Engineer: The target is a GFA family protein from Paracoccaceae, possibly a single domain of it, and the binder is a 75-residue minibinder.

Target: MAPRAQVSGHCLCGAVRFTAAVRTRETHCCHCEMCRRWTGSALLAVSIAPDDIVFDGAETIRTYASSDWAERAWCDRCGSTLYYRLSVDGFGPRTYEMSLGLFDDPGAFPMAKEIFIDRKPTAYAFAGDHRRLTEAEHLAARGLA

Starting binder: GEPLTDEENEKLVEIAEELVKEAKSEEDARAAMKVIEEISKKAKEKTRKILWKHFKKLIRKHLPKQKDYHYLGED

Modelled complex:
């Protein structure tokens, strides 16, 4: 197996910082209503396994239970979006879906997929030839249709 | 604790099936989901997968407005 690449990032004010190891350098984008309201547009996220990330300044992280199965986190000092994460453990590891904008080198994470594309406002579009799933397609793939 | 027997794991599935069948409201669904979460801690891996499919059924049937599905995948 190839060694995992080391990456790092921080919130706007620097109170929350992290180092992580990633195996797959990809960004996934979610256009769902919750991601839109939370971020102001869409959540662009990099998936990092819980054993592969170390936080510094974690006491400044605040969380909100956005559903009965997930939480969303931000920096309590500056408001930077940090991550979406399952709050239950039955759907696999509780992976951190880290906001792309936190990373020191966000260009290392090309767009691999957009989900809920049918919920995206017409004001913007991301370039690229990658998979784009509607809500129905994403839910079907996850056993929620 | 001690691992549950095959018969005990089957009983856990029956409990989850009954909870899904009897849930009629968002409140019932949330209560059922908590029970499923607790009993799954004792279950064998195969049984856990079945229990968490029932968890998803409760979301689908009773909590469709909690569209918080960015990541519900299995790795």
């Amino acid at each position: 197996m190839a060694p995992r690449a080391q990456v790092s990032g921080h919130c706007l004010c620097g109170a929350v910082r992290f180092t992580a190891a990633v195996r797959t350098r990809e960004t996934h984008c979610c256009h769902c209503e919750m991601c839109r309201r939370w971020t102001g547009s869409a959540l662009l996220a990099v998936s990092i396994a819980p054993d592969d990330i170390v936080f510094d300044g974690a006491e400044t992280i605040r969380t909100y239970a956005s559903s009965d199965w997930a939480e969303r986190a931000w920096c309590d000092r500056c408001g930077s979006t940090l991550y979406y994460r399952l709050s239950v453990d039955g759907f696999g590891p509780r992976t951190y879906e880290m906001s792309l904008g936190l990373f020191d080198d966000p260009g290392a994470f090309p767009m691999a997929k957009e989900i809920f594309i049918d919920r995206k406002p017409t004001a913007y579009a991301f370039a690229g030839d990658h998979r784009r799933l509607t809500e129905a397609e994403h839910l079907a793939a996850r056993g929620l249709a | 604790g001690e691992p549950l027997t095959d018969e005990e794991n089957e009983k856990l599935v029956e409990i989850a099936e009954e909870l899904v069948k009897e849930a009629k409201s968002e409140e019932d669904a949330r209560a059922a989901m908590k029970v499923i979460e607790e009993i799954s801690k004792k279950a064998k891996e195969k049984t856990r997968k079945i229990l968490w499919k029932h968890f998803k059924k409760l979301i689908r049937k009773h909590l469709p407005k909690q569209k918080d599905y960015h990541y519900l995948g299995e790795d």

Analyst: Every structure and binding effect here is computed, not measured.

Engineer: Round 1 makes Phe55Gln and Arg60Tyr in the binder's third helix, and Asp68Val and Tyr71Lys in its terminal loop. What do these residues touch?

Analyst: On the target, Phe55 meets Phe91, Arg60 meets Gly143 through Ala145, and Tyr71 lies against Tyr84, Leu86 and Glu97. Binder Asp68 hydrogen-bonds to target Ser66 and Ser67 and forms a salt bridge with Arg72. The set is computed to be strongly unfavorable, with no reliable binding pose. Valine cannot reproduce that polar network, which is one plausible cause.

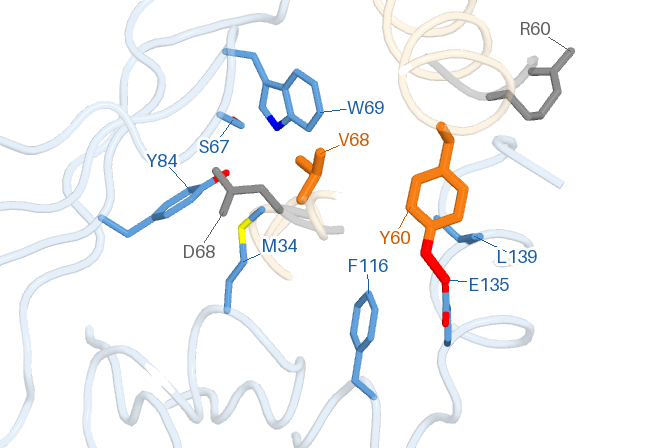
Asp68Val and Arg60Tyr with target Met34, Ser67, Trp69 and Tyr84, showing old side chains in gray, new ones in orange and target residues in blue. Here and below, any dashes link polar atoms that lie close in one sampled model; only those that persist from model to model count as bonds in the text.

Engineer: Round 2 pairs Glu37Ala, in the second helix, with Arg60Phe.

Analyst: Glu37 only grazes target Ser87 and Val88, while Arg60 hydrogen-bonds to the target's Gly143 backbone. The pair is computed to be unfavorable. Phe60 rests on target Leu139 and Leu144, but the binder shifts, and this greasy contact may not repay the lost hydrogen bond.

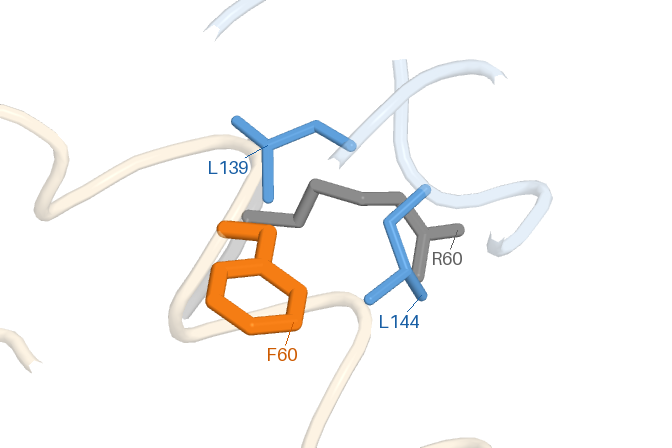
Arg60Phe with target Leu139 and Leu144, the old binder overlaid on the new pose.

Engineer: What about Trp52Phe and Asp68His in round 3?

Analyst: Trp52, in the third helix, covers target Val88, Gly90 and Phe91, and Asp68 holds the target's serines and Arg72. The computed effect is unfavorable. The binder moves, and although Phe52 still reaches target Phe91, His68 finds no lasting contact, probably because it is bulkier and lacks the negative charge.

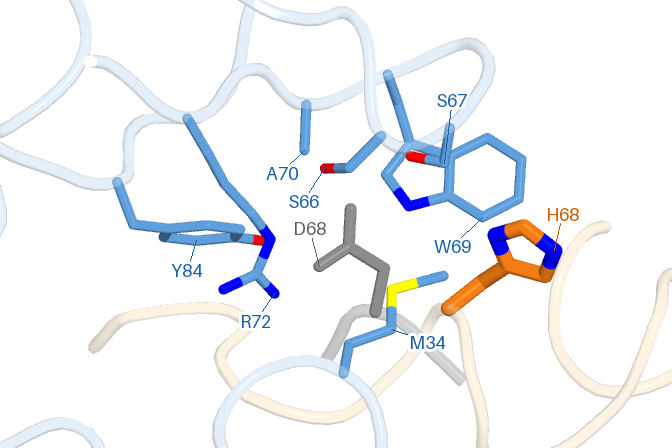
Asp68His with target Ser66, Ser67, Trp69 and Arg72.

Engineer: Round 4 tries Arg30Ala and Lys56Pro.

Analyst: Arg30, in the second helix, pairs with the target's own Asp68. Lys56 lies against target Phe91 and Leu144 and hydrogen-bonds to the Arg142 backbone. Together these are computed to be highly unfavorable, and no dependable pose emerges. Alanine removes a salt bridge, and proline probably disrupts the third helix.

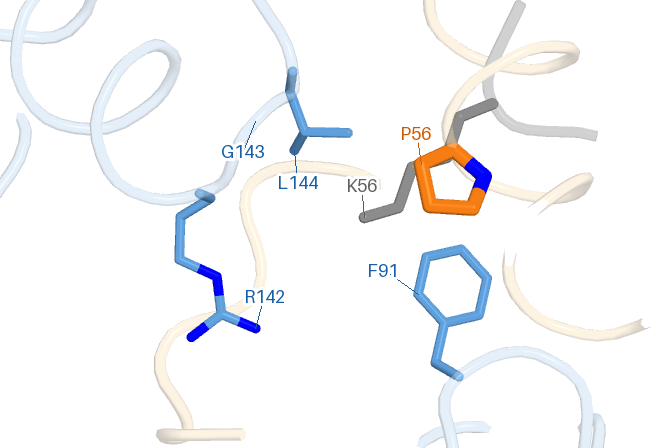
Lys56Pro with target Phe91, Arg142 and Leu144.

Engineer: Round 5 combines Arg30Asp, Glu37Arg, Lys56His and Gly73Ser.

Analyst: Arg30 and Lys56 make the contacts just described, Glu37 is peripheral, and loop residue Gly73 brushes target Phe91 and Arg142. This is computed to be very unfavorable, leaving the pose uncertain. The charge reversals could bring Asp30 near target Asp68 and Arg37 near target Asp89, but only the first would be repulsive.

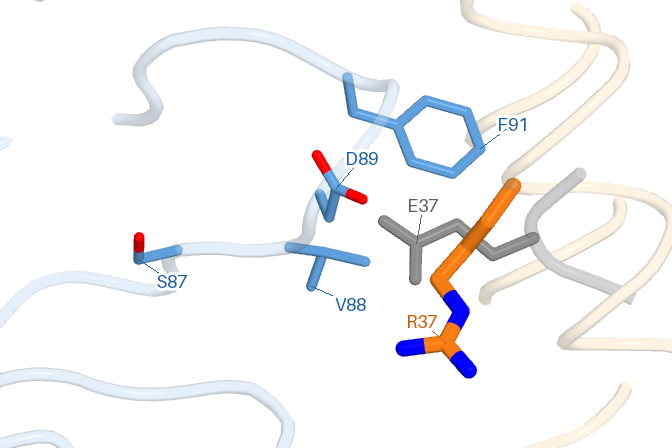
Glu37Arg with target Ser87, Val88, Asp89 and Phe91.

Engineer: How do Trp52Tyr, Lys56Gln, Leu72Trp and Gly73Arg fare in round 6?

Analyst: Trp52, Lys56 and Leu72 all lean on target Phe91, with Leu72 also touching Trp69 and Leu144, while Gly73 makes little contact. They are computed to be unfavorable as a group. In a shifted pose, Trp72 moves over to target His28, Cys30, Leu43, Tyr84 and Glu97, and Gln56 keeps only Leu144. Binder Lys56 and Arg60 had both bonded to the target backbone, and losing those bonds may outweigh the new packing.

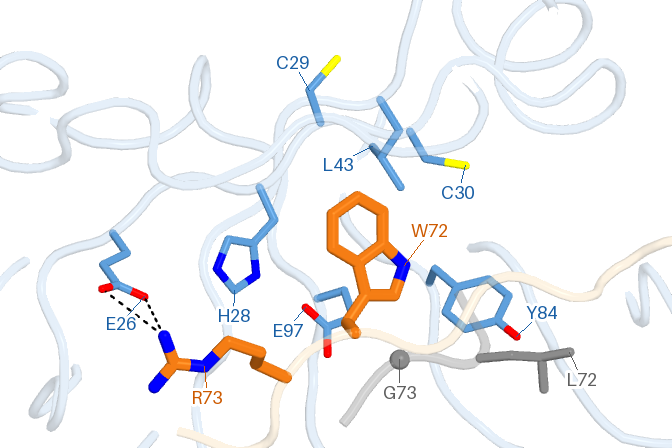
Leu72Trp and Gly73Arg with target His28, Cys30, Leu43 and Glu97, the old binder overlaid on the new pose.

Engineer: Round 7 brings Glu37Ala, Lys56Asp, Asp68Asn and Glu74Ile.

Analyst: Glu37 and Glu74 hardly reach the target, whereas Lys56 bonds to its Arg142 backbone and Asp68 pairs with its Arg72. The result is computed to be strongly unfavorable, without a trustworthy pose. Asparagine keeps aspartate's shape but not its charge, and Asp56 cannot donate lysine's hydrogen bond, so either may contribute.

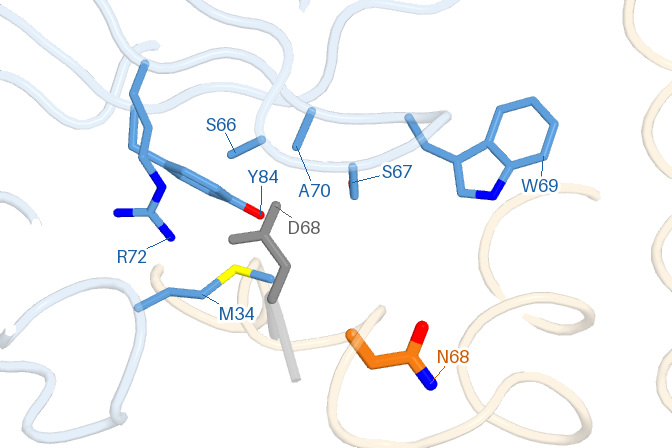
Asp68Asn with target Ser66, Ser67, Arg72 and Tyr84.

Engineer: Round 8 has Met33Glu, Phe55Leu, Tyr69Asn and Leu72Val.

Analyst: Met33 and Leu72 touch target Trp69, and Phe55 touches Phe91. Binder Tyr69 sits among target Trp69, Phe116, Leu139 and Leu144. The computed outcome is very unfavorable, with no clear placement of the binder. Each replacement is smaller or more polar, which likely erodes the hydrophobic packing.

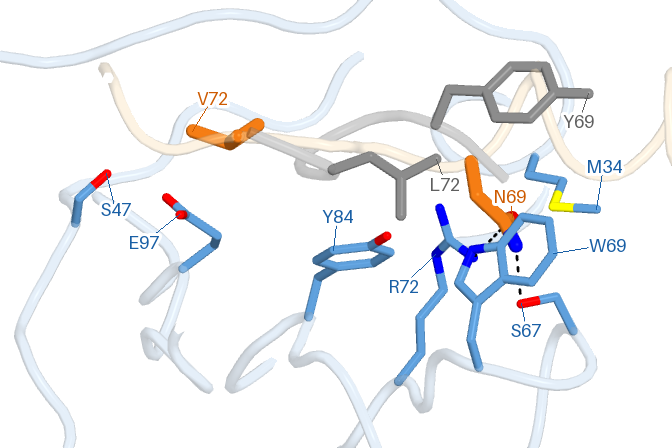
Tyr69Asn and Leu72Val with target Trp69, Tyr84 and Glu97.

Engineer: And Lys56Leu, Gln66Ala, Asp68Glu and Gly73Glu in round 9?

Analyst: Gln66 hydrogen-bonds to target Asp68, next to the serines that binder Asp68 holds. Lys56 bonds to the target's Arg142 backbone, which Gly73 skims. These are computed to be unfavorable. Glu68 retains target Arg72 and Ser66 but loses the hydrogen bonds to Ser67, while Leu56 and Ala66 give up theirs. Glu73 pairs with target Arg142 but approaches the like-charged Glu97. The thinner hydrogen bonding is a likely cost.

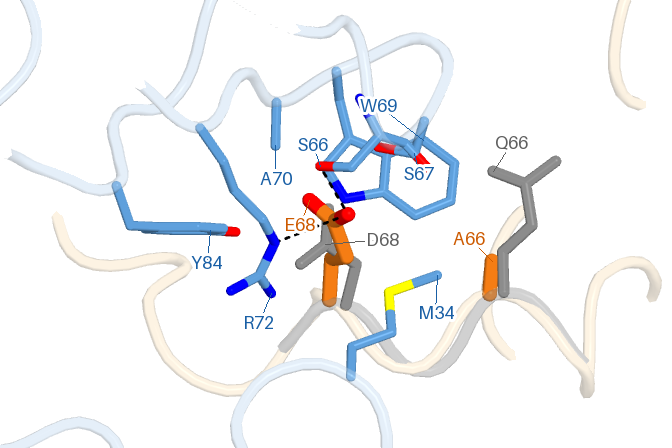
Asp68Glu and Gln66Ala with target Ser66, Ser67, Trp69 and Arg72.

Engineer: Round 10 makes Lys56Glu, Gln66Asn, Asp68Gln and Leu72Gln.

Analyst: Lys56 and Leu72 share target Phe91 and Leu144, while Gln66 and Asp68 grip the region around its Ser67. The combination is computed to be highly unfavorable. The binder repositions, Asn66 lets go, and Gln68 merely rests on target Met34 and Ser67. Glu56 gains a salt bridge to target Arg142 and Gln72 bonds to His28, apparently too little to replace the loop's network.

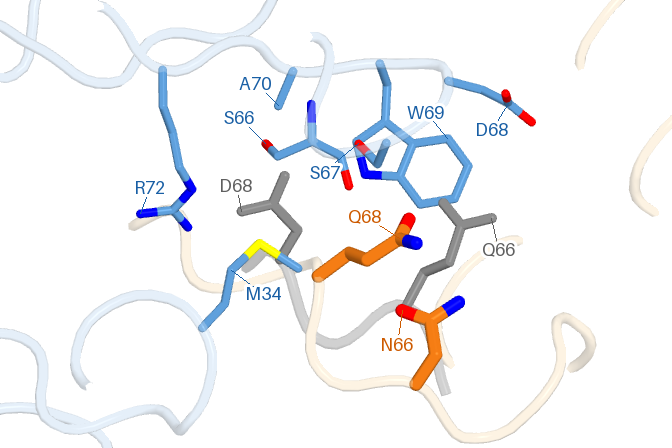
Asp68Gln and Gln66Asn with target Ser66, Ser67, Asp68 and Arg72.

Engineer: What follows from Met33Tyr, Trp52Asn, Tyr69Ile and Tyr71Leu in round 11?

Analyst: Met33 and Tyr69 contact target Trp69, Trp52 covers the Phe91 loop, and Tyr71 lies on the strands carrying Tyr84 and Glu97. Their computed effect is strongly unfavorable. The pose changes, with Tyr33 bonding to target Asp68 and Leu71 reaching Arg142. Asn52 keeps only target Gly90, and Ile69 loses Phe116, Leu139 and Leu144, so removing those two rings may be the larger cost.

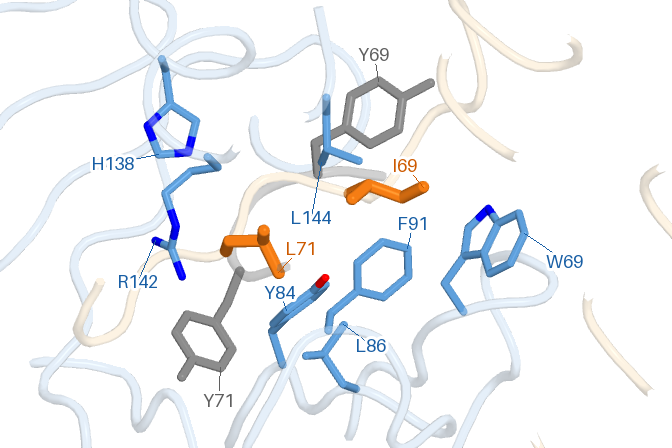
Tyr69Ile and Tyr71Leu with target Trp69, Leu86, Phe91 and Arg142.

Engineer: Round 12 tests Arg30Ser and Gln66His.

Analyst: Both original residues engage target Asp68, by a salt bridge and by hydrogen bonds respectively. The pair is computed to be unfavorable. Ser30 still hydrogen-bonds there, but His66 only skims target Glu33 and Met34, suggesting that one neutral partner is not enough.

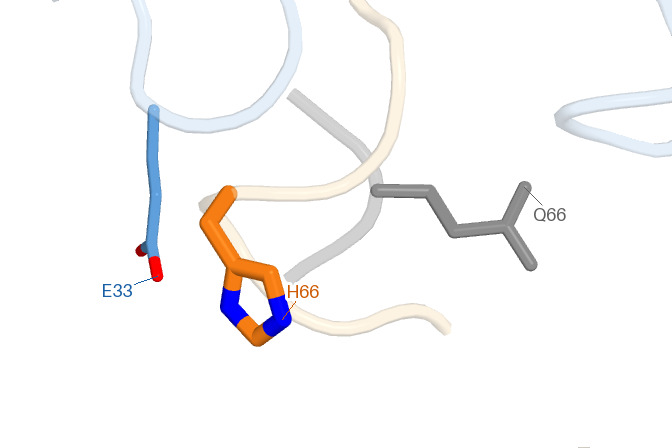
Gln66His with target Glu33, the old binder overlaid on the new pose.

Engineer: Round 13 introduces Ile59Tyr and Tyr71Asp.

Analyst: Ile59 rests on target Trp69, and Tyr71 on Tyr84, Leu86 and Glu97. This is computed to be unfavorable. The binder shifts, though Tyr59 keeps target Trp69. Asp71 pairs with target Arg142 but gives up the packing and sits near Glu97, where repulsion is plausible.

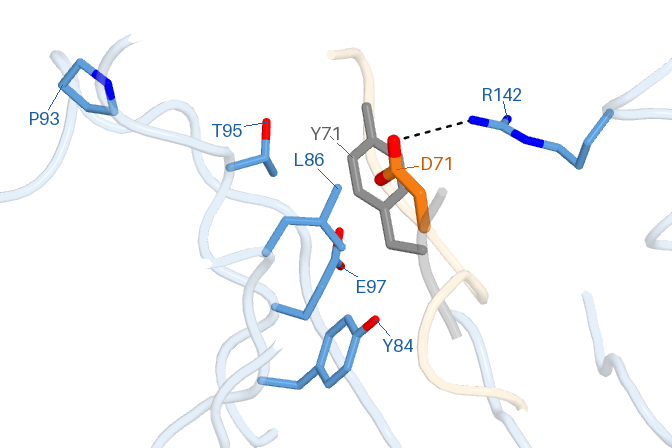
Tyr71Asp with target Tyr84, Leu86, Glu97 and Arg142.

Engineer: In round 14, the mutations are Arg30Met, Phe55Pro, Tyr69Ile and Leu72Phe.

Analyst: Arg30 pairs with target Asp68, and the others pack around its Trp69 and Phe91. The set is computed to be very unfavorable, and the pose is unresolved. A mid-helix proline, a missing salt bridge and a lost ring at position 69 could all contribute.

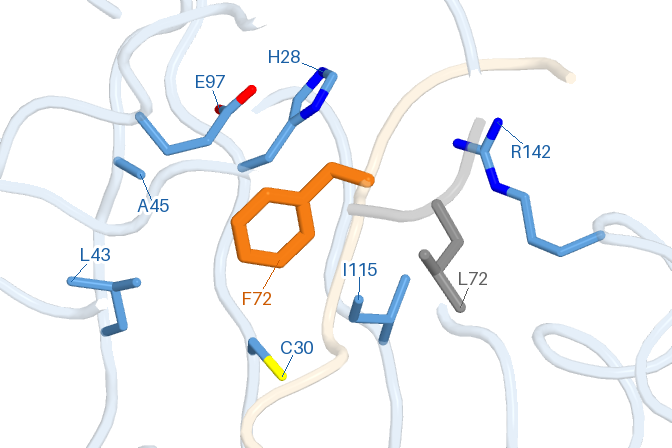
Leu72Phe with target His28, Cys30, Glu97 and Ile115, the variant overlaid on the parent's pose.

Engineer: Round 15 makes Asn9Val, Leu12Ala, Ile39Leu and His70Ala.

Analyst: The first three lie in the first two helices and have no lasting target contact. His70 presses against target Cys30, Leu43, Tyr84 and Glu97. The set is computed to be favorable and becomes the parent. Ala70 keeps target Cys30, and its backbone bonds to His138. Binder Glu37 gains a bond to the target's Asp89 backbone, while binder Arg48 loses its salt bridge to that residue. A smaller side chain may let the loop settle, although the helix mutations could matter too.

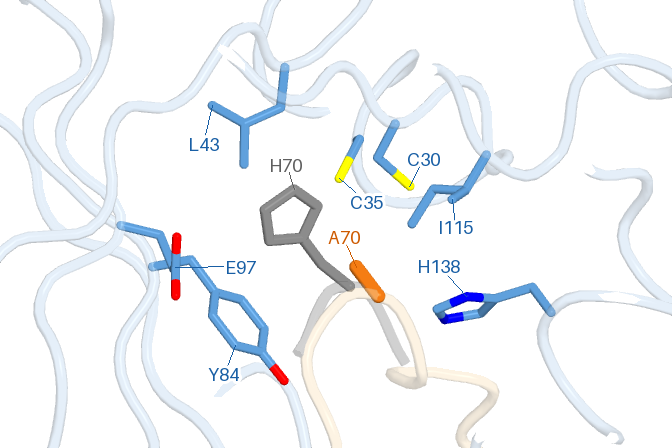
His70Ala with target Cys30, Leu43, Tyr84 and His138.

Engineer: Round 16 adds Lys11Glu and Tyr71Leu to that parent.

Analyst: Lys11, in the first helix, makes no regular target contact, and Tyr71 now touches target Leu43, Tyr84 and Glu97. The computed effect is favorable, so both are carried forward. Leu71 packs against target Tyr84 and bonds through its backbone to Arg142, while binder Asp68 and Tyr69 gain contacts. Leucine may seat the loop better here. It also appears in round 11, so its value may depend on its neighbors, and Glu11's share is unknown.

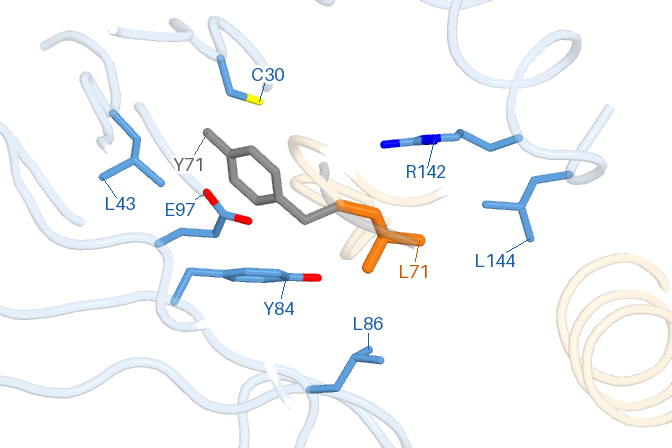
Tyr71Leu with target Leu43, Tyr84, Glu97 and Arg142.

Engineer: Round 17 tries Ala70His and Leu71Asn.

Analyst: Ala70 touches target Cys30 and Tyr84, and Leu71 holds Tyr84 and Arg142. The pair is computed to be unfavorable, so the parent stays. His70 hydrogen-bonds to target His28 and Asn71 to Glu97, but binder Leu72 leaves His28, Glu97 and Ile115. Histidine may crowd it out, though the contacts alone do not settle this.

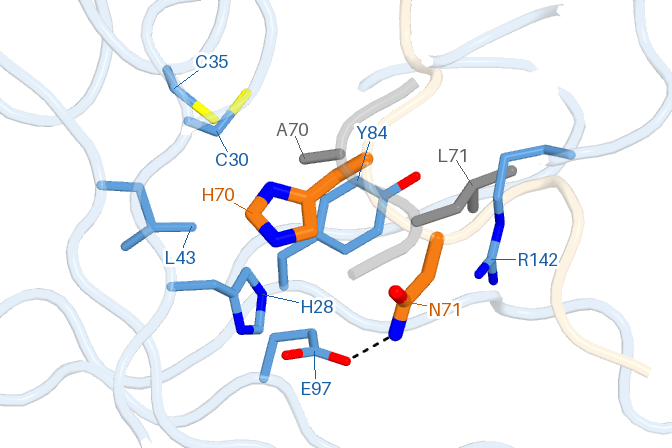
Ala70His and Leu71Asn with target His28, Cys30, Tyr84 and Glu97.

Engineer: Which design is best overall?

Analyst: The round 16 design, carrying Asn9Val, Lys11Glu, Leu12Ala, Ile39Leu, His70Ala and Tyr71Leu. It is computed to be far more favorable than the start, with a confidently predicted interface.

Final binder: GEPLTDEEVEEAVEIAEELVKEAKSEEDARAAMKVIEELSKKAKEKTRKILWKHFKKLIRKHLPKQKDYALLGED

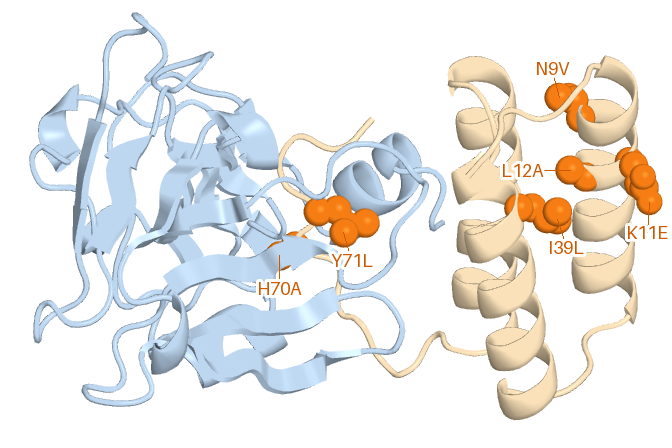
The final complex, with the target pale blue, the binder pale orange and side chains that differ from the start as orange spheres.

Engineer: What does this target want from a binder?

Analyst: No mutation is tested alone, but the predictions favor a closely fitted terminal loop. That means aspartate at binder position 68 for target Ser66, Ser67 and Arg72, and a ring at 69 for Trp69, Phe116, Leu139 and Leu144. They also favor a small residue at 70 and leucines at 71 and 72, against the target's strands.

Around that loop, they favor binder Arg30 and Gln66 for target Asp68, aromatic residues at 52 and 55 for Phe91, a hydrophobic residue at 59 for Trp69, and Lys56 and Arg60 for the target's terminal backbone. They argue against helix prolines, acids near target Glu97, and trading established hydrogen bonds for extra bulk.